User: How can a nanobody grip a patch of exposed hydrophobic side chains while also suiting the charged and polar groups around it? The target is a head decoration protein from Pseudomonadota.

Target sequence: MTVNSVGQNAWVPGVQHDTFIPDQLLSGPLQVVSDTVTILTGSAATYKRGTVLGVITASGKYTLSVATATDGSQVPQAILADDVNATVADTLAGVYLMAEINQNRITFDPSWTLVTLKPALRPFGIFLRDSVQAPAS

Starting nanobody: EVQLVESGGGLVQPGRSLTLSCAASGFTVSFEIMGWYRQAPGKQRELVAAIPHGRGYYADSVKGRFTISRDNAKNSIYLQMNSLRPEDTALYYCARLLYDDWDIGYVWGQGTQVTVSS

Folding the sequences together gives this model.
Amino acid sequence: MTVNSVGQNAWVPGVQHDTFIPDQLLSGPLQVVSDTVTILTGSAATYKRGTVLGVITASGKYTLSVATATDGSQVPQAILADDVNATVADTLAGVYLMAEINQNRITFDPSWTLVTLKPALRPFGIFLRDSVQAPAS
Amino acid sequence: EVQLVESGGGLVQPGRSLTLSCAASGFTVSFEIMGWYRQAPGKQRELVAAIPHGRGYYADSVKGRFTISRDNAKNSIYLQMNSLRPEDTALYYCARLLYDDWDIGYVWGQGTQVTVSS
């Protein structure tokens, strides 16, 4: 019989290595790319950190990405880095332009689902991930 | 099967320019997120420039001096490096970002050395 024994020993000294092969690839040299952008004003323009944004082609301003829009913002390409209130005027805000993003922490328009949003964001270097990671403790 | 081959590195004086090239085989660069990374002695590999969907993104330290570009006909990407500084001395890698359902990874080239000194 060639059945291997169970090898999951959480108490073995080696299991706390910070050198998980898959985790190293995910935590390697990919730096977060961020920028400061202009959020377009609007009566509903109160957005939480983690909101999925698109860009209006004509103005270069950022707004909520709505998949059915026709002004360019239907293409999601940024994640809002901090809460912003642009209900009174256009407002500067930080965004992530390339990053690995916890998909359980984002906010997006109901026109999107995670299934449709993941491939839409991927060409811009924004990768939605389920936040499954071995605890450091 | 999948390969990235960098070229164009060398020894240059501060303030000069250099163009790095990366020829790809086994895949088509036009559909991929590509980038240039660098690693200086004693430091971690860091992003220099990336070219996802049609737009170049740059590290703050190189903005205004470096330009990433894509030539789909030659299946290649380039890094134009102007106004080089001693701090730009590093091994420069071309990279392809890979995404699957479980992981994000990289295909790396072998690197090309850039040395900026008097």

Reply: It has to match the patch's shape without burying polar groups unpaired. Initially, binder I33, L97, Y99 and I104 surround target F127, binder P52 and H53 meet target F124, and binder Y57 lies across target V33, L97 and M98. All structures and outcomes here are computed, not measured.

User: In the first trial, what are Y57A, Y99F and D103N together likely to do to binding?

Reply: Likely nothing, so the start remains the running best. Binder A57 keeps the tyrosine's partners, F99 adds target R122 to its F127 contact, and position 103 still only grazes target R129. The pose shifts, and binder L97 loses target L30 and F127, so gains and losses may cancel.

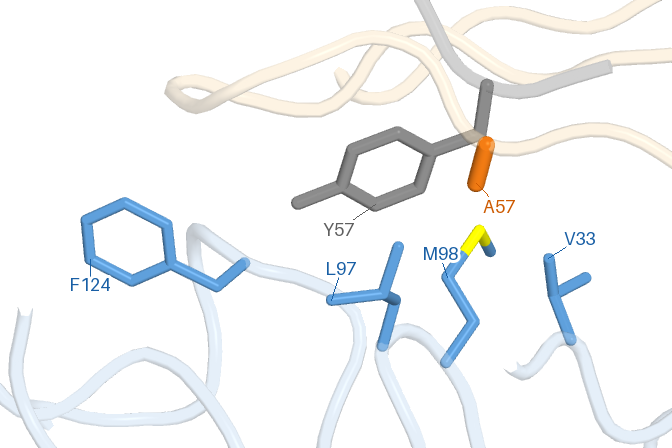
Y57A near target V33, L97 and M98, with the old side chain gray, the new one orange and target residues blue. These views use one predicted model apiece and draw its polar contacts as dashes; only those that persist from model to model count as bonds in the text.

User: True or false: I33W with P52D would cost the binder some binding.

Reply: True, the predicted loss is large. Binder I33 and P52 normally rest on target F127 and F124, but this variant cannot be placed reliably. Tryptophan may be too bulky, or aspartate too costly to strip of water beside an aromatic ring.

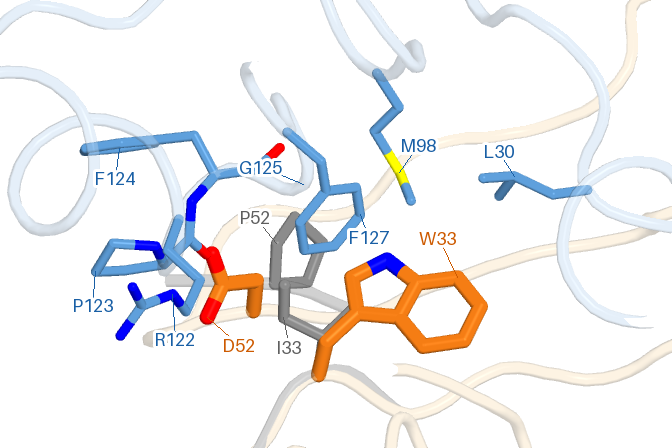
I33W and P52D laid onto the earlier pose, near target F124 and F127.

User: Tell me what Y106V does to affinity.

Reply: It lowers predicted affinity. Binder Y106 lies against target P29, and with valine no dependable pose emerges. Aromatic rings pair well with proline, and a short, branched side chain may lack the reach.

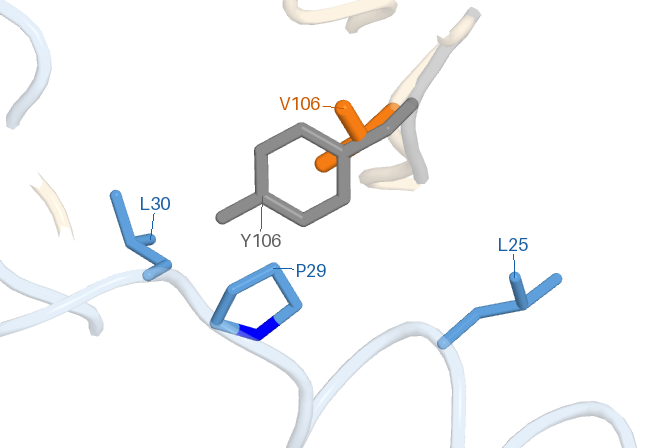
Y106V laid onto the earlier pose, near target L25, P29 and L30.

User: Would you expect P52Y, L97I and I104Q to destabilise the complex?

Reply: Yes, it is likely destabilised greatly, and its geometry is uncertain. In the running best, binder P52 meets target F124, while binder L97 and I104 share target F127. Bulk at 52, altered branching at 97 or polarity at 104 could each spoil that fit.

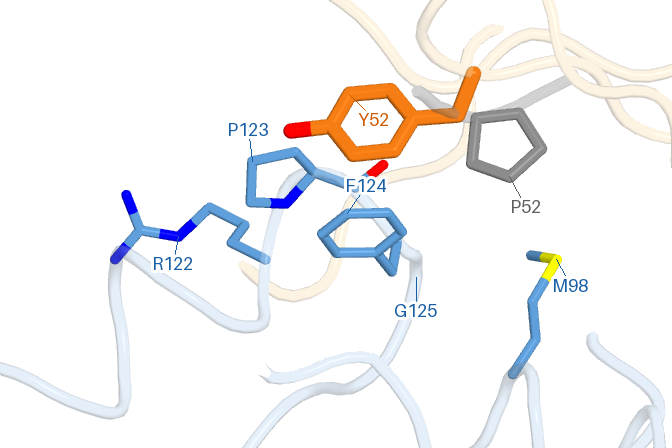
P52Y laid onto the earlier pose, near target P123 and F124.

User: Does combining Y99D, D103P and I104D help or hurt?

Reply: It hurts predicted binding badly, leaving no trustworthy pose. Two binder side chains covering target F127 become carboxylates, which suit a phenyl ring poorly. Binder D104 might also repel target E100, and proline could distort CDR3.

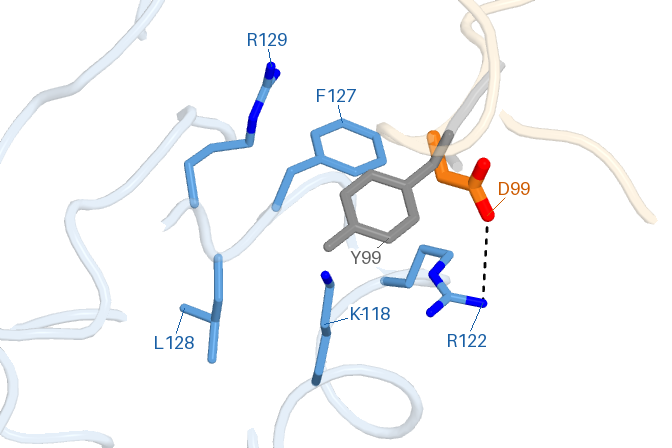
Y99D near target R122, F127 and R129.

User: What are I33Y, P52R and D103E likely to do to binding?

Reply: Likely diminish it sharply. No convincing arrangement emerges, so the cause is an inference. D103E is a mild substitution at the rim, which leaves the larger, more polar replacements facing target F127 and F124 as the likelier culprits.

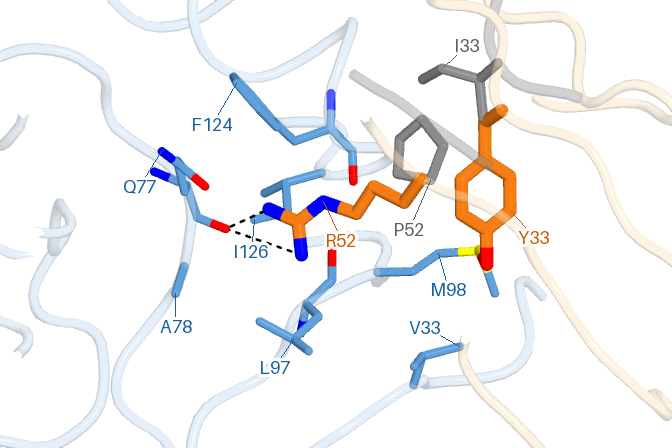
P52R and I33Y near target L97, M98 and F124.

User: True or false: H53G would cost the binder some binding.

Reply: False; predicted binding is retained, and the running best stays as it is. Binder H53 rests on target P123 and F124 and makes a backbone hydrogen bond to P123, whereas glycine only brushes P123. The contacts don't explain why that costs so little.

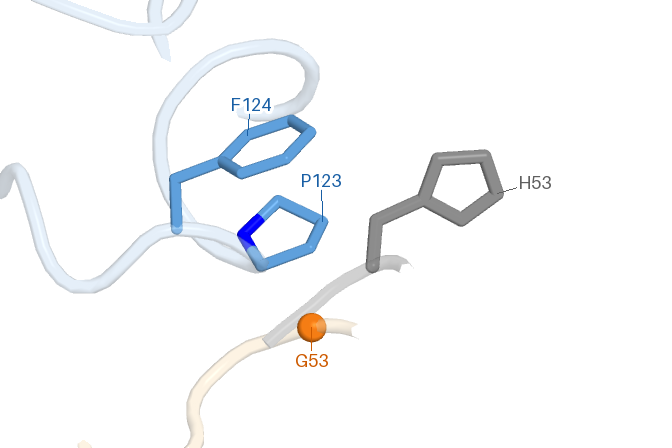
H53G beside target P123 and F124.

User: Tell me what P52S, L97I and Y99A do to affinity.

Reply: They lower it in the predictions, and the binder's placement becomes unclear. Serine gives up proline's rigid ring beside target F124, while the other substitutions reshape or shrink the cover over target F127. Lost nonpolar contact is plausible, but no single substitution can be blamed.

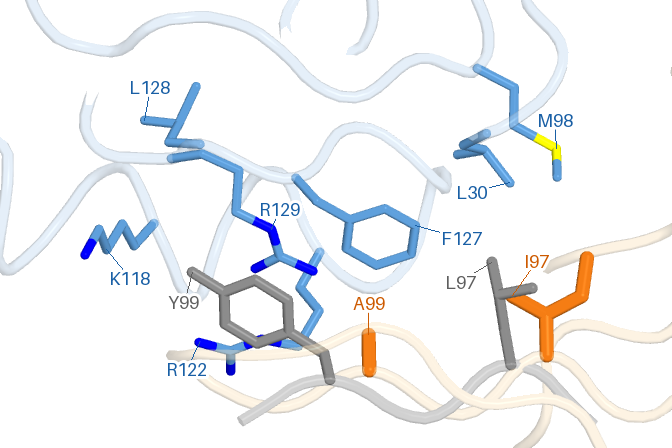
Y99A and L97I near target L30, M98 and F127.

User: Would you expect Y57I, W102D and Y106F to destabilise the complex?

Reply: No, it is likely stabilised greatly, and all three enter the running best. Binder I57 keeps target V33, L97 and M98, an aliphatic surface that may suit isoleucine. Binder position 102 trades a backbone hydrogen bond to target R129 for a salt bridge with target K118. Binder F106 leaves target P29 and just skims L30. Elsewhere, binder L47 gains target M98, and binder L97 loses target L30. This trial cannot divide the credit.

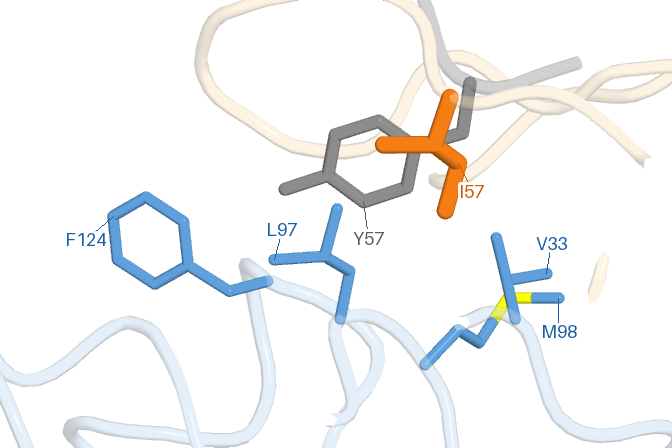
Y57I against target V33, L97 and M98.

User: Does I33G help or hurt?

Reply: It hurts predicted binding severely. Glycine removes the side chain resting on target F127, and no reliable pose remains. As a lone substitution, it shows that binder I33 matters, probably by covering that ring and perhaps by steadying the backbone.

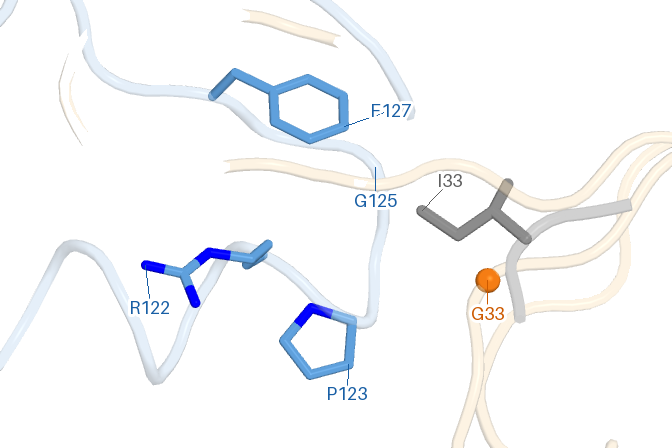
I33G near target G125 and F127.

User: What are P52I and D102W likely to do to binding?

Reply: Likely diminish it greatly. Binder I52 reaches target M98 as well as F124, but binder L47 and A50 lose M98, and binder H53 loses its backbone bond to target P123. Binder W102 gives up the salt bridge to target K118 and leans on target Q133. A new salt bridge from binder D101 to target R122 apparently cannot compensate.

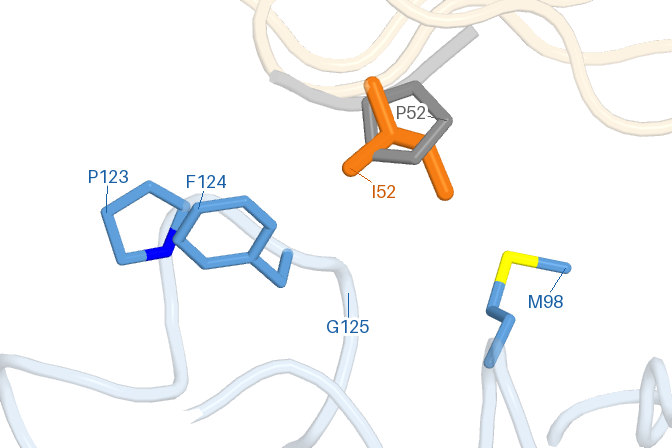
P52I near target M98, P123 and F124.

User: True or false: I104L with F106Y would cost the binder some binding.

Reply: False; it is predicted to gain binding, and both carry forward. Binder position 104 moves from target E100 and F127 to P29 and L30, while 106 still skims L30. Binder Y99 now lies against target E100, hydrogen-bonds to it, and adds a backbone hydrogen bond to target R122. Leucine may find better nonpolar company while freeing the glutamate for a polar partner.

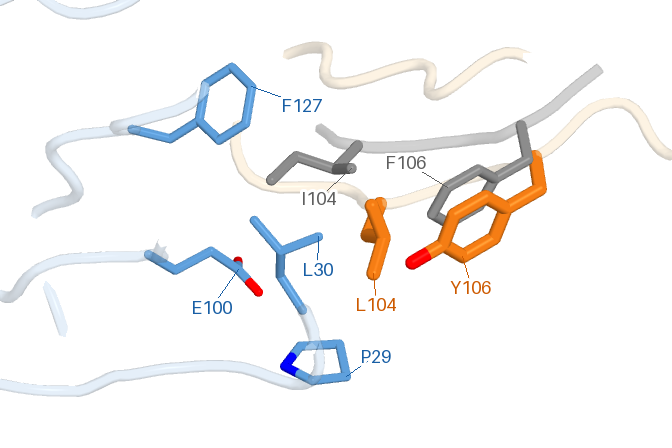
I104L and F106Y near target P29, L30, E100 and F127.

User: Tell me what H53G does to affinity in this running best.

Reply: It raises predicted affinity and is kept. The histidine's packing against target P123 and F124 disappears, but this time the backbone hydrogen bond to P123 survives. That may be why a previously neutral substitution helps: glycine's flexibility could ease the loop's fit, provided the bond holds.

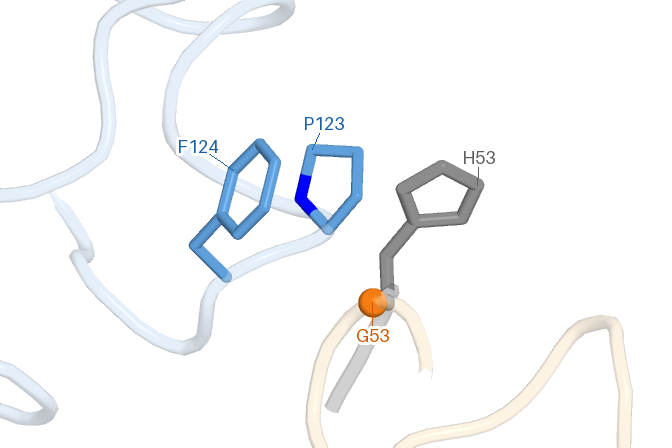
H53G beside target P123 and F124.

User: Would you expect G53R, L97F and D102L to destabilise the complex?

Reply: Yes, it is likely destabilised greatly. Binder R53 keeps the backbone bond and rests on target P123 and F124. Binder F97 leaves target F127 for L30 and M98, and position 102 swaps packing against target R129 for a backbone hydrogen bond. Binder Y99 gains other contacts but loses target E100, and binder R55 loses a hydrogen bond to target Q77. The new contacts seem poor replacements for the old.

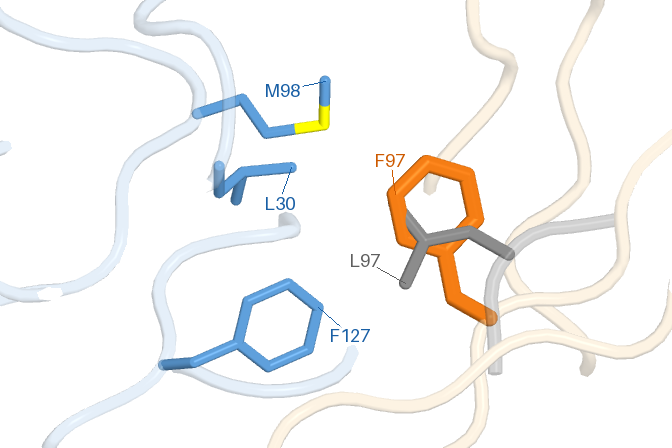
L97F near target L30, M98 and F127.

User: Does P52L with R55Q help or hurt?

Reply: It hurts predicted binding a great deal. Binder L52 still meets target F124, but Q55 loses arginine's hydrogen bonds to target Y62 and Q77, and binder L104 slips off target P29. Glutamine may be too short, and leucine may not hold CDR2 as proline does.

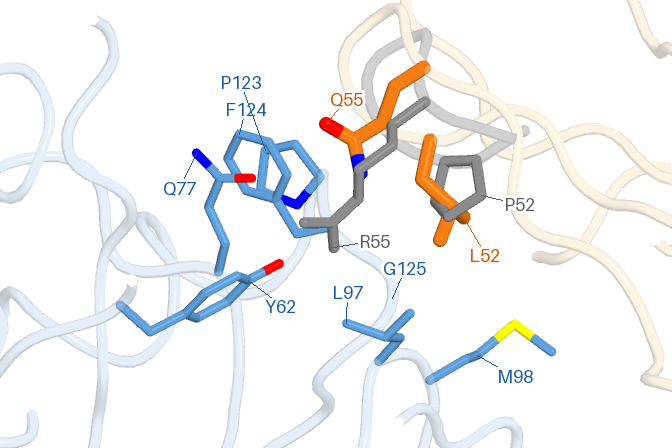
P52L and R55Q near target Y62, Q77 and F124.

User: What's R55S alone likely to do to binding?

Reply: Likely diminish it. Binder R55 hydrogen-bonds to target Y62 and to both the side chain and backbone of target Q77, whereas serine makes no lasting contact. Arginine's length and multiple donors appear useful here.

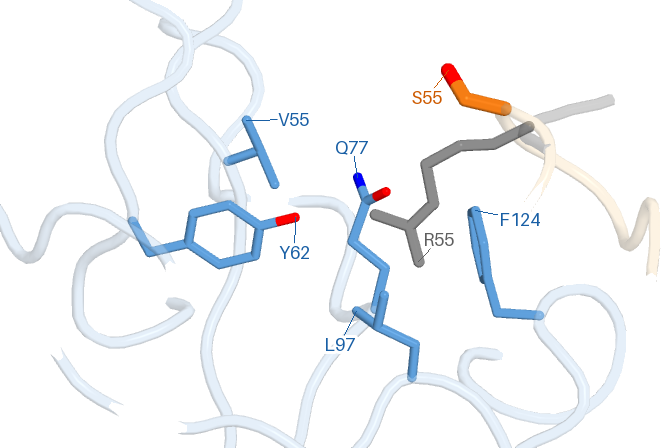
R55S near target Y62 and Q77.

User: Which design comes out best overall?

Reply: The one carrying H53G, Y57I, W102D and I104L, with position 106 back to tyrosine. It is predicted to bind far better than the start, and its interface is modelled with confidence.

Its sequence: EVQLVESGGGLVQPGRSLTLSCAASGFTVSFEIMGWYRQAPGKQRELVAAIPGGRGIYADSVKGRFTISRDNAKNSIYLQMNSLRPEDTALYYCARLLYDDDDLGYVWGQGTQVTVSS

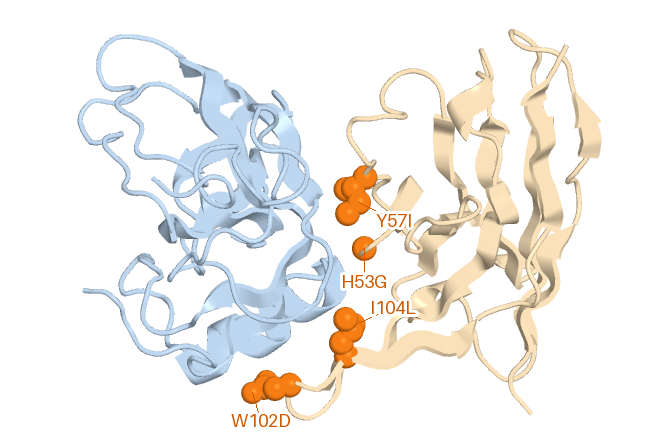
The final complex, with the target pale blue, the binder pale orange and side chains that differ from the start as orange spheres.

User: What does this target want from a binder?

Reply: The predictions favor a closely fitted nonpolar core: binder I33, L97 and Y99 around target F127, binder P52 on target F124, binder I57 across target V33, L97 and M98, and binder L104 on target P29 and L30.

Around that core, they favor well-placed polar groups: binder R55 reaching target Y62 and Q77, binder Y99 bonding to target E100, and aspartate at binder 102 near target K118 and R129. Glycine suits binder 53 when its backbone bond to target P123 holds. The preferences at 57, 97, 99, 102 and 104 rest on combined substitutions, so they are less certain.

The predictions argue against stripping the side chain from binder 33, shortening R55 or exchanging the ring at 106 for valine. They also disfavor carboxylates facing target F127 and replacements for binder P52, though those always come with other substitutions.